The target was an antibiotic biosynthesis monooxygenase from Microbacteriaceae, possibly a single domain of it, and the binder was an antibody Fv.

Target sequence: MMQTDPITVLAIFTPAPGARSQVLEVMRKYIPRVHGEQGCDLYCIQEEEKTGRIVMFERWASEHDLDLHSQGRIVDELNRALDGLLVGSPEVTRLWPIPIGDPQRGVVRPAY

Starting binder: VH: DVQLQESGPGLVKPSQSLSLTCSVTGYSITNKGIDNWIRQFPGNKLEWMGYIIPLDYTYYNPSLKNRVSITRDTSKNQFFLKLNSVTAEDTARYYCTRVYGELDYWGQGTLVTVSA VL: DIVMTQSQKFMSTSVGDRVSITCKASQNIRVDLAWYQQKPGQSPKLLIYSASIRATGVPDRFTGSGSGTDFTLTINNMKSEDLADYFCQQLRSYPYTFGAGTKLELK

Here is the predicted structure of the unmutated complex.
């Protein structure tokens, strides 16, 4: 097992008109499979209060684990299942944590 | 331009099956987007019937799930509605619709009357 | 099923008016609400989705607002081509239910 810094991801999915529930149904099928991938520390969705966009927070144990995920079969199937259900492509941003303050509250991490 | 056109028999006898075709032009439906069936009853009440999405996942209105099926044939650029065991209460204008990206398309609708 | 209530079946209005059409959901649907316009002899046309986002090609005189259970479609500077039936639809939970519609008529 390689030791590297954890990496986080912010992903924003903009559902097509009236398609938010269909996007969520697809997410319900695939998120549990992602949770089984090596290095998946956090993979969770929220809805944006004003727009209803779907916001994904992710944490991976290493950039290598994230690369394997992003190039893997589960993501490929997920992208195919979402084809045409989104306005444009998901906005995906890879992020390095900057811990500040309390070491538990100052980072994106799974619940206790 | 994308166009959707419903076709099928305008008159169906009670207890038979209603079969409708949605033909799509100006766009290929090769396993993308969301294809729906929606009906509008006399008196203008609208009812969502179900949809099919990529990888052929289907979802139906629970009140209709034992009677309704939605399928598609990408080689013909068509998708289909079958509604079994119809009654006079199934008399409505039936619309096929499609959502792809930021766009929402509706057919003109086809009137289906269920009468002895 | 989530019941969508449009309390006014008919509304009388005049060209140039500001018109507000309401829709109430029987339970919290957050922002999962769409508005449709249906002119006589035509199929419904999507106006607003996610409660407040205008569909492509919809004039900016149409605005949607609200969240949770209370929603409003507002037409500023009403035009004669806006005379139609207006329907809301919730898209939060199956089945995706519609309101009964509100018909705009000239005074």
């Amino acid at each position: 097992m390689m030791q590297t810094d954890p990496i986080t991801v912010l992903a924003i999915f903009t559902p097509a008109p009236g398609a938010r529930s269909q996007v969520l149904e697809v997410m319900r099928k695939y998120i549990p499979r992602v949770h089984g991938e090596q290095g998946c520390d956090l993979y969770c969705i929220q809805e944006e209060e004003k727009t209803g966009r779907i916001v994904m927070f992710e944490r991976w144990a290493s950039e290598h684990d994230l690369d394997l995920h992003s190039q893997g079969r589960i993501v490929d199937e997920l992208n195919r299942a979402l084809d045409g259900l989104l306005v444009g492509s998901p906005e995906v941003t890879r992020l390095w944590p900057i811990p500040i303050g309390d070491p538990q509250r100052g980072v994106v991490r799974p619940a206790y | 331009d994308v166009q959707l056109q419903e076709s099928g028999p305008g008159l169906v006898k009670p207890s038979q099956s209603l079969s409708l075709t949605c033909s799509v032009t100006g766009y290929s439906i090769t396993n993308k987007g969301i294809d729906n069936w929606i009906r509008q009853f006399p008196g203008n009440k609208l009812e969502w019937m179900g949809y099919i999405i990529p990888l052929d996942y289907t979802y139906y209105n629970p009140s209709l799930k034992n009677r309704v099926s939605i399928t598609r044939d990408t080689s013909k650029n068509q998708f289909f509605l079958k509604l079994n065991s119809v009654t006079a209460e199934d008399t409505a204008r039936y619309y096929c619709t499609r959502v792809y990206g930021e766009l929402d398309y509706w057919g003109q609708g086809t009137l289906v009357t269920v009468s002895a | 099923d989530i019941v969508m209530t449009q309390s006014q079946k008919f509304m009388s209005t005049s060209v140039g008016d500001r018109v507000s059409i309401t829709c109430k959901a029987s339970q919290n649907i957050r922002v999962d609400l769409a508005w449709y316009q249906q002119k006589p002899g035509q199929s419904p046309k999507l106006l607003i989705y996610s409660a407040s986002i205008r569909a492509t090609g919809v004039p900016d005189r149409f605005t949607g607002s609200g969240s949770g259970t209370d929603f409003t479609l507002t037409i500023n500077n009403m035009k004669s081509e806006d005379l139609a039936d207006y329907f809301c639809q919730q898209l939060r939970s199956y089945p995706y239910t519609f309101g009964a519609g509100t018909k705009l008529e000239l005074k």

The site spanned target residues A16 to Y30, running from a loop into a helix, with A81 to V87 and the region around E47 alongside. Numbering is sequential along each chain, not by an antibody scheme. All structures and binding changes here were computed, and none was measured. Each step was compared with the template, the best design so far.

## Step 1

Carrying heavy-chain I53→Y with light-chain R92→Y and Y96→F, the binder was predicted to bind worse than the template. Originally, heavy-chain I53 lay against target Q22, light-chain Y96 against target S21, and light-chain R92 formed a salt bridge with target E47. Tyrosine could not supply that charge, but the variant had no reliable pose to confirm a cause.

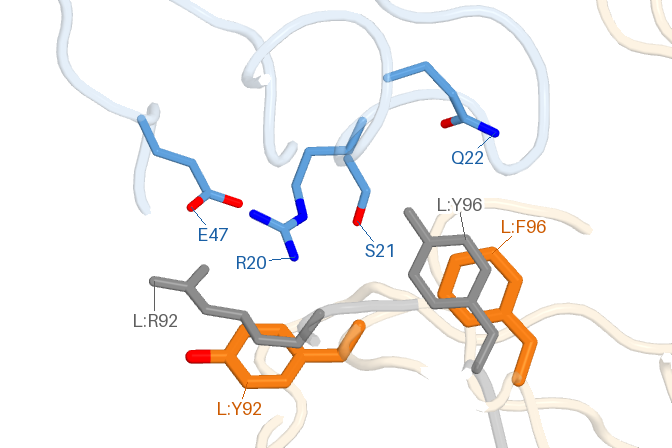
Light-chain R92→Y and Y96→F near target R20, S21 and E47, with old side chains gray, new ones orange and target residues blue. In every panel, a dashed line is a polar contact in that particular model; the description keeps to bonds found in a majority of the models.

## Step 2

What heavy-chain Y51→F and L55→K did to predicted binding was reduce it sharply. These CDR-H2 positions had rested on target Q22 and A81, respectively. The swaps removed a hydroxyl and put a charge beside a nonpolar residue. Either might have been costly, and the variant's placement was uncertain.

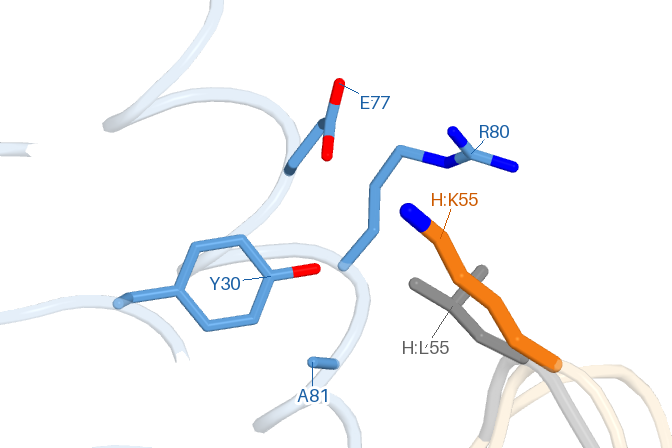
Heavy-chain L55→K, laid onto the template's pose, near target Y30, R80 and A81.

## Step 3

Predicted affinity with heavy-chain K32→N and light-chain D32→L declined steeply. The lysine had lain against target D83, and the aspartate had formed a salt bridge with target R20. Both swaps removed a charge complementary to its neighbour, a possible explanation that no dependable pose could support.

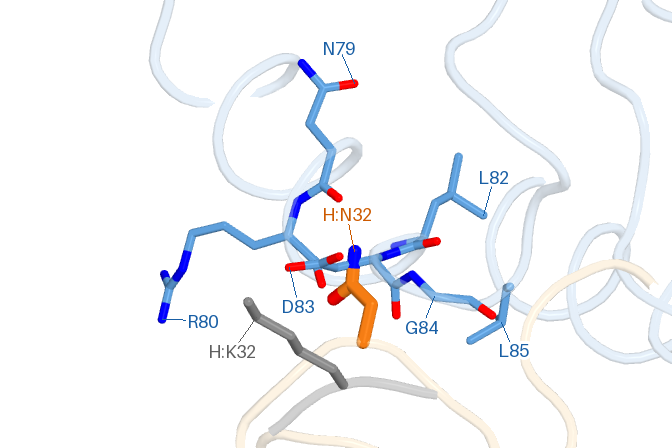
Heavy-chain K32→N, laid onto the template's pose, near target R80, D83 and G84.

## Step 4

With heavy-chain V99→A and light-chain Y49→W, the binder was expected to bind far worse. The valine in CDR-H3 had touched target A16, and the framework tyrosine had covered target P17. Shrinking one and enlarging the other may have spoiled the fit around this loop, though the new contacts were unresolved.

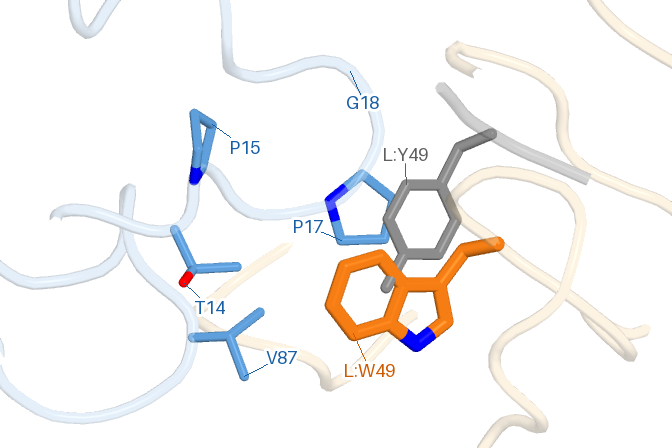
Light-chain Y49→W near target P15, P17 and G18.

## Step 5

Heavy-chain E102→D and light-chain D32→N greatly reduced modelled binding. The first shortened a side chain resting on target V87, and the second neutralised the partner of target R20. Both were chemically modest, yet no trustworthy pose emerged, leaving the drop unexplained.

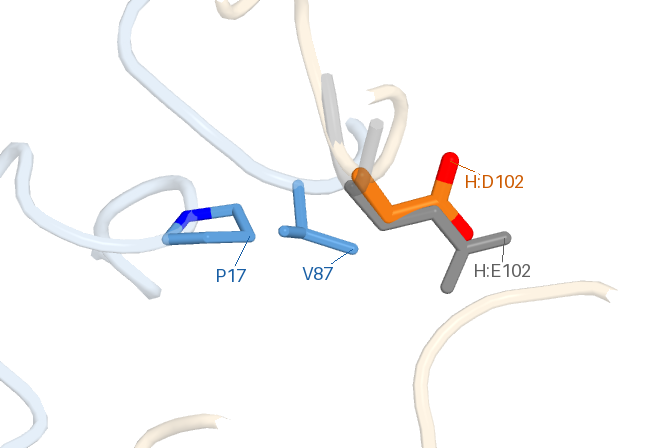
Heavy-chain E102→D near target P17 and V87.

## Step 6

Predicted affinity with heavy-chain Y57→F and E102→S plus light-chain S93→D improved, and this variant became the template. Heavy-chain F57 gave up the tyrosine's hydrogen bond to target Y30 and lay along target E25 and K29. Heavy-chain S102 still met target V87, perhaps suiting that nonpolar neighbour better without a charge. Light-chain position 93 made no lasting contact before or after.

Elsewhere, target D83 gained a salt bridge from heavy-chain K32 and a hydrogen bond from heavy-chain Y100. Light-chain D32 lost target R20, so that pairing appeared dispensable. No single swap could be credited.

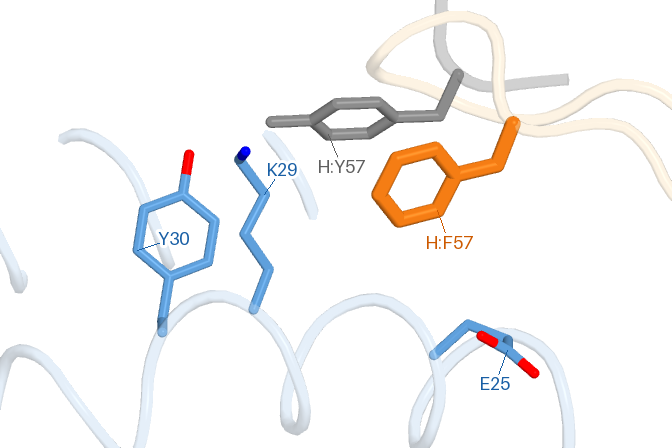
Heavy-chain Y57→F near target E25, K29 and Y30.

## Step 7

Carrying heavy-chain G33→Y and G101→L, the binder was predicted to bind far worse than the template. These glycines, in CDR-H1 and CDR-H3, had made backbone-to-backbone hydrogen bonds with target D83 and G84, respectively. Added side chains plausibly hindered such a close approach, although the variant could not be placed reliably.

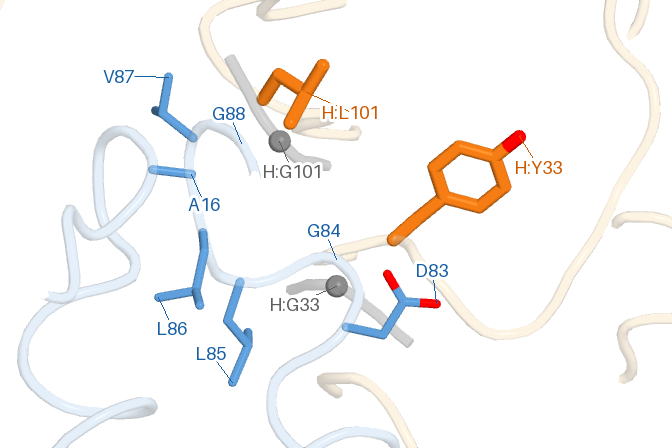
Heavy-chain G33→Y and G101→L near target D83, G84 and V87.

## Step 8

What heavy-chain P54→K, Y100→V and G101→T did to computed binding was lower it drastically. Heavy-chain P54 had sat on target A81 and L85, while heavy-chain Y100 and G101 had hydrogen-bonded to target D83 and G84. Valine lacked the hydroxyl, and threonine added branching beside the backbone. With the pose uncertain, these remained only candidate causes.

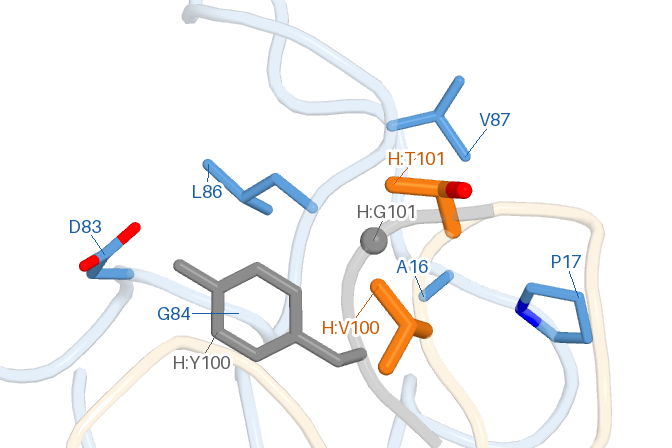
Heavy-chain Y100→V and G101→T near target D83, G84 and V87.

## Step 9

Expected affinity with heavy-chain Y51→H and light-chain S50→T and R92→L fell steeply. Heavy-chain Y51 had contacted target Q22, whereas light-chain S50 had only grazed target T51. Light-chain R92 was again stripped of the charge that paired with target E47, a plausible cost, but no credible pose was available.

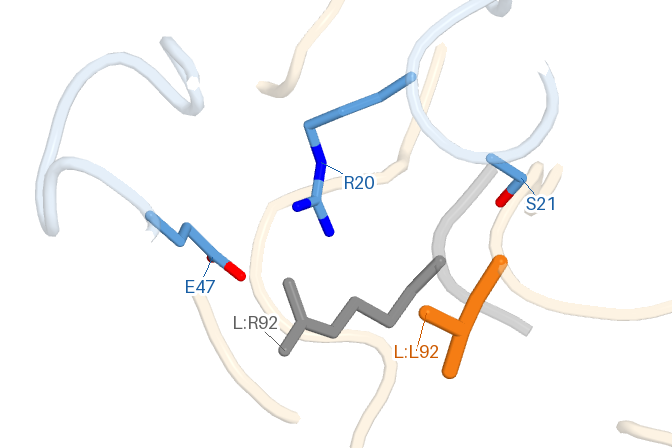
Light-chain R92→L near target R20, S21 and E47.

## Step 10

With light-chain D32→S and Y96→F, the binder was predicted to bind better, and both swaps entered the template. The aspartate, having lost its salt bridge, had been sitting near the like charge of target E47. Serine probably relieved that repulsion while only brushing target R20 and E47. The phenylalanine exchanged a hydrogen bond to target S21 for packing, and light-chain R92 gained a backbone hydrogen bond with target R20.

Light-chain Y96→F had also featured in step 1, suggesting that its companions or the surroundings accounted for that decline.

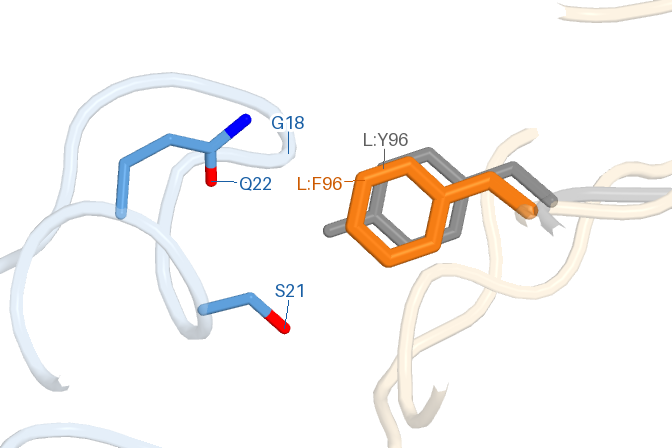
Light-chain Y96→F near target G18, S21 and Q22.

## Step 11

Heavy-chain Y51→R and light-chain F96→W cut modelled binding severely. The arginine replaced packing on target Q22 with hydrogen bonds to it and to the target G18 backbone, while the tryptophan only skimmed target S21 and Q22. Heavy-chain G33 lost its backbone bond to target D83, and heavy-chain I34 left target Q22. The new bonds apparently did not compensate for the disturbed fit.

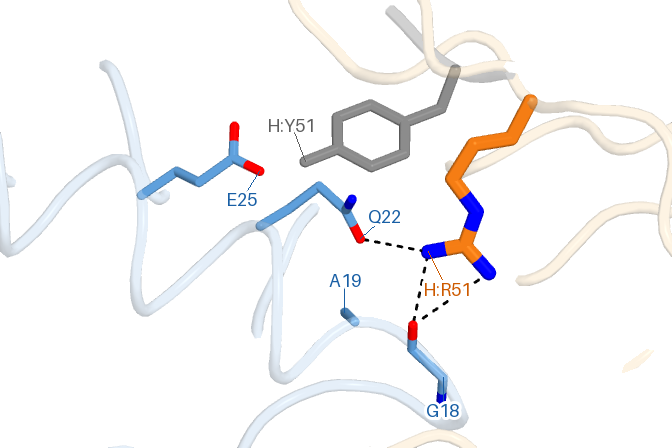
Heavy-chain Y51→R near target G18, A19 and Q22.

## Step 12

Predicted affinity with heavy-chain L55→I and light-chain L91→N improved, and the pair joined the template. The leucine in CDR-H2 had touched target Y30 and A81; isoleucine instead met target V26 and K29. In CDR-L3, asparagine kept the packing on target G18 and added a hydrogen bond to its backbone, a natural use of an amide beside a glycine. Together these seemingly outweighed heavy-chain P54 easing off target A81 and heavy-chain F57 leaving target K29.

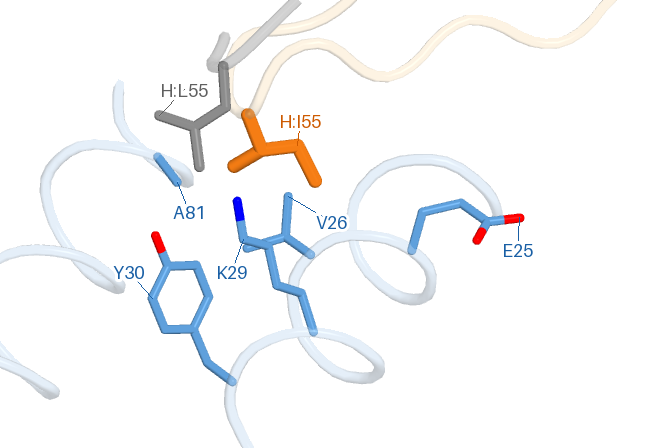
Heavy-chain L55→I near target V26, K29, Y30 and A81.

## Step 13

Carrying heavy-chain P54→M and light-chain F96→L, the binder was expected to bind far worse. The proline had only lightly touched target A81 and L85, so it may have mattered more for shaping CDR-H2. Leucine removed the ring that had rested on target S21. The pose was too uncertain to distinguish these possibilities.

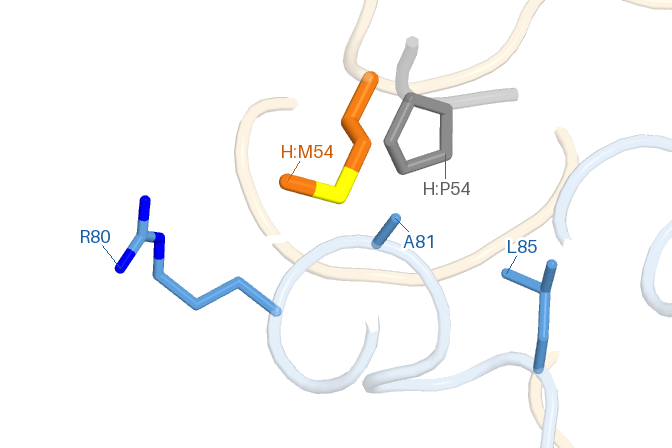
Heavy-chain P54→M, laid onto the template's pose, near target R80, A81 and L85.

## Step 14

What heavy-chain F57→K and light-chain R92→E did to predicted binding was reduce it greatly. Each formed a salt bridge, the lysine with target E25 and the glutamate with target R20. However, the ring's packing on target E25 disappeared, and target E47 faced a like charge in place of the arginine. Light-chain R30 paired with target E47 but also approached positively charged target R20. The rearranged charges appeared to be a poor trade.

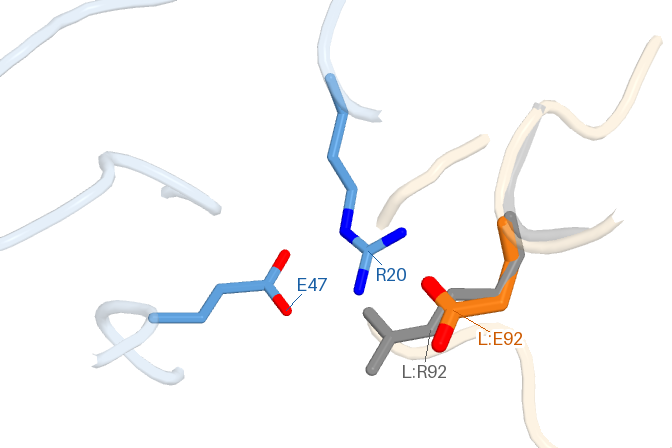
Light-chain R92→E near target R20 and E47.

## Step 15

Computed affinity with heavy-chain G101→D and light-chain Y49→V dropped sharply. The aspartate kept the backbone bond to target G84, touched target V87 and hydrogen-bonded to the target G88 backbone. The valine still reached target P17, but heavy-chain Y100 lost its bond to target D83. That loss, a confined charge or reduced cover over the target proline could have contributed; the contacts alone did not settle it.

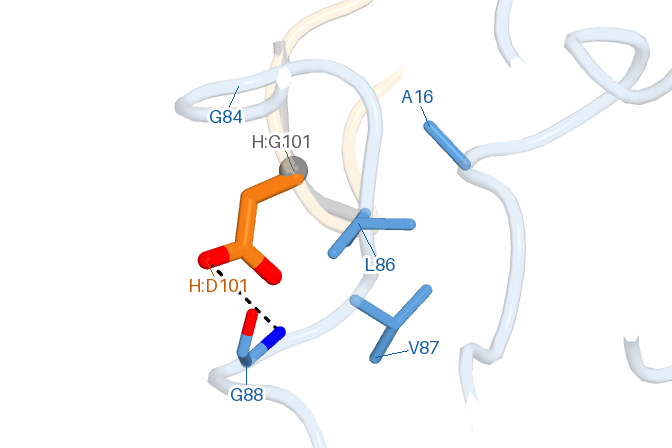
Heavy-chain G101→D near target G84, V87 and G88.

## The resulting design

The step 12 variant was the best overall, with a confidently modelled interface and far better predicted binding than the start. It carried heavy-chain L55→I, Y57→F and E102→S, and light-chain D32→S, L91→N, S93→D and Y96→F.

Final binder: VH: DVQLQESGPGLVKPSQSLSLTCSVTGYSITNKGIDNWIRQFPGNKLEWMGYIIPIDFTYYNPSLKNRVSITRDTSKNQFFLKLNSVTAEDTARYYCTRVYGSLDYWGQGTLVTVSA VL: DIVMTQSQKFMSTSVGDRVSITCKASQNIRVSLAWYQQKPGQSPKLLIYSASIRATGVPDRFTGSGSGTDFTLTINNMKSEDLADYFCQQNRDYPFTFGAGTKLELK

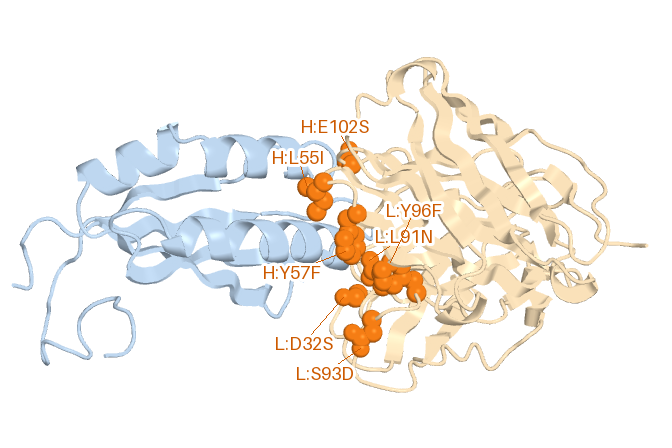
The final complex, with the target pale blue, the binder pale orange and side chains differing from the start as orange spheres.

## What the predictions favored

At target D83 and G84, the predictions favored heavy-chain glycines 33 and 101 for backbone pairing, a positive charge at heavy-chain 32 and a hydrogen-bonding tyrosine at heavy-chain 100. Small, neutral heavy-chain S102 suited the spot beside target V87.

Along the target helix, they favored aliphatic and aromatic packing: heavy-chain I34, Y51 and I53 at Q22, heavy-chain I55 at V26 and K29, and heavy-chain F57 at E25. The light chain supplied L46 and Y49 over target P17, the N91 amide at target G18, F96 at target S21 and a Y94 hydrogen bond to target E25. Near target E47, positive light-chain R92 and small, neutral light-chain S32 were preferred.

The predictions argued against filling the glycine positions, replacing heavy-chain Y51 or P54, removing light-chain R92, or trading ring packing for extra polar bonds. Because swaps always came in groups, these preferences were inferences from combinations.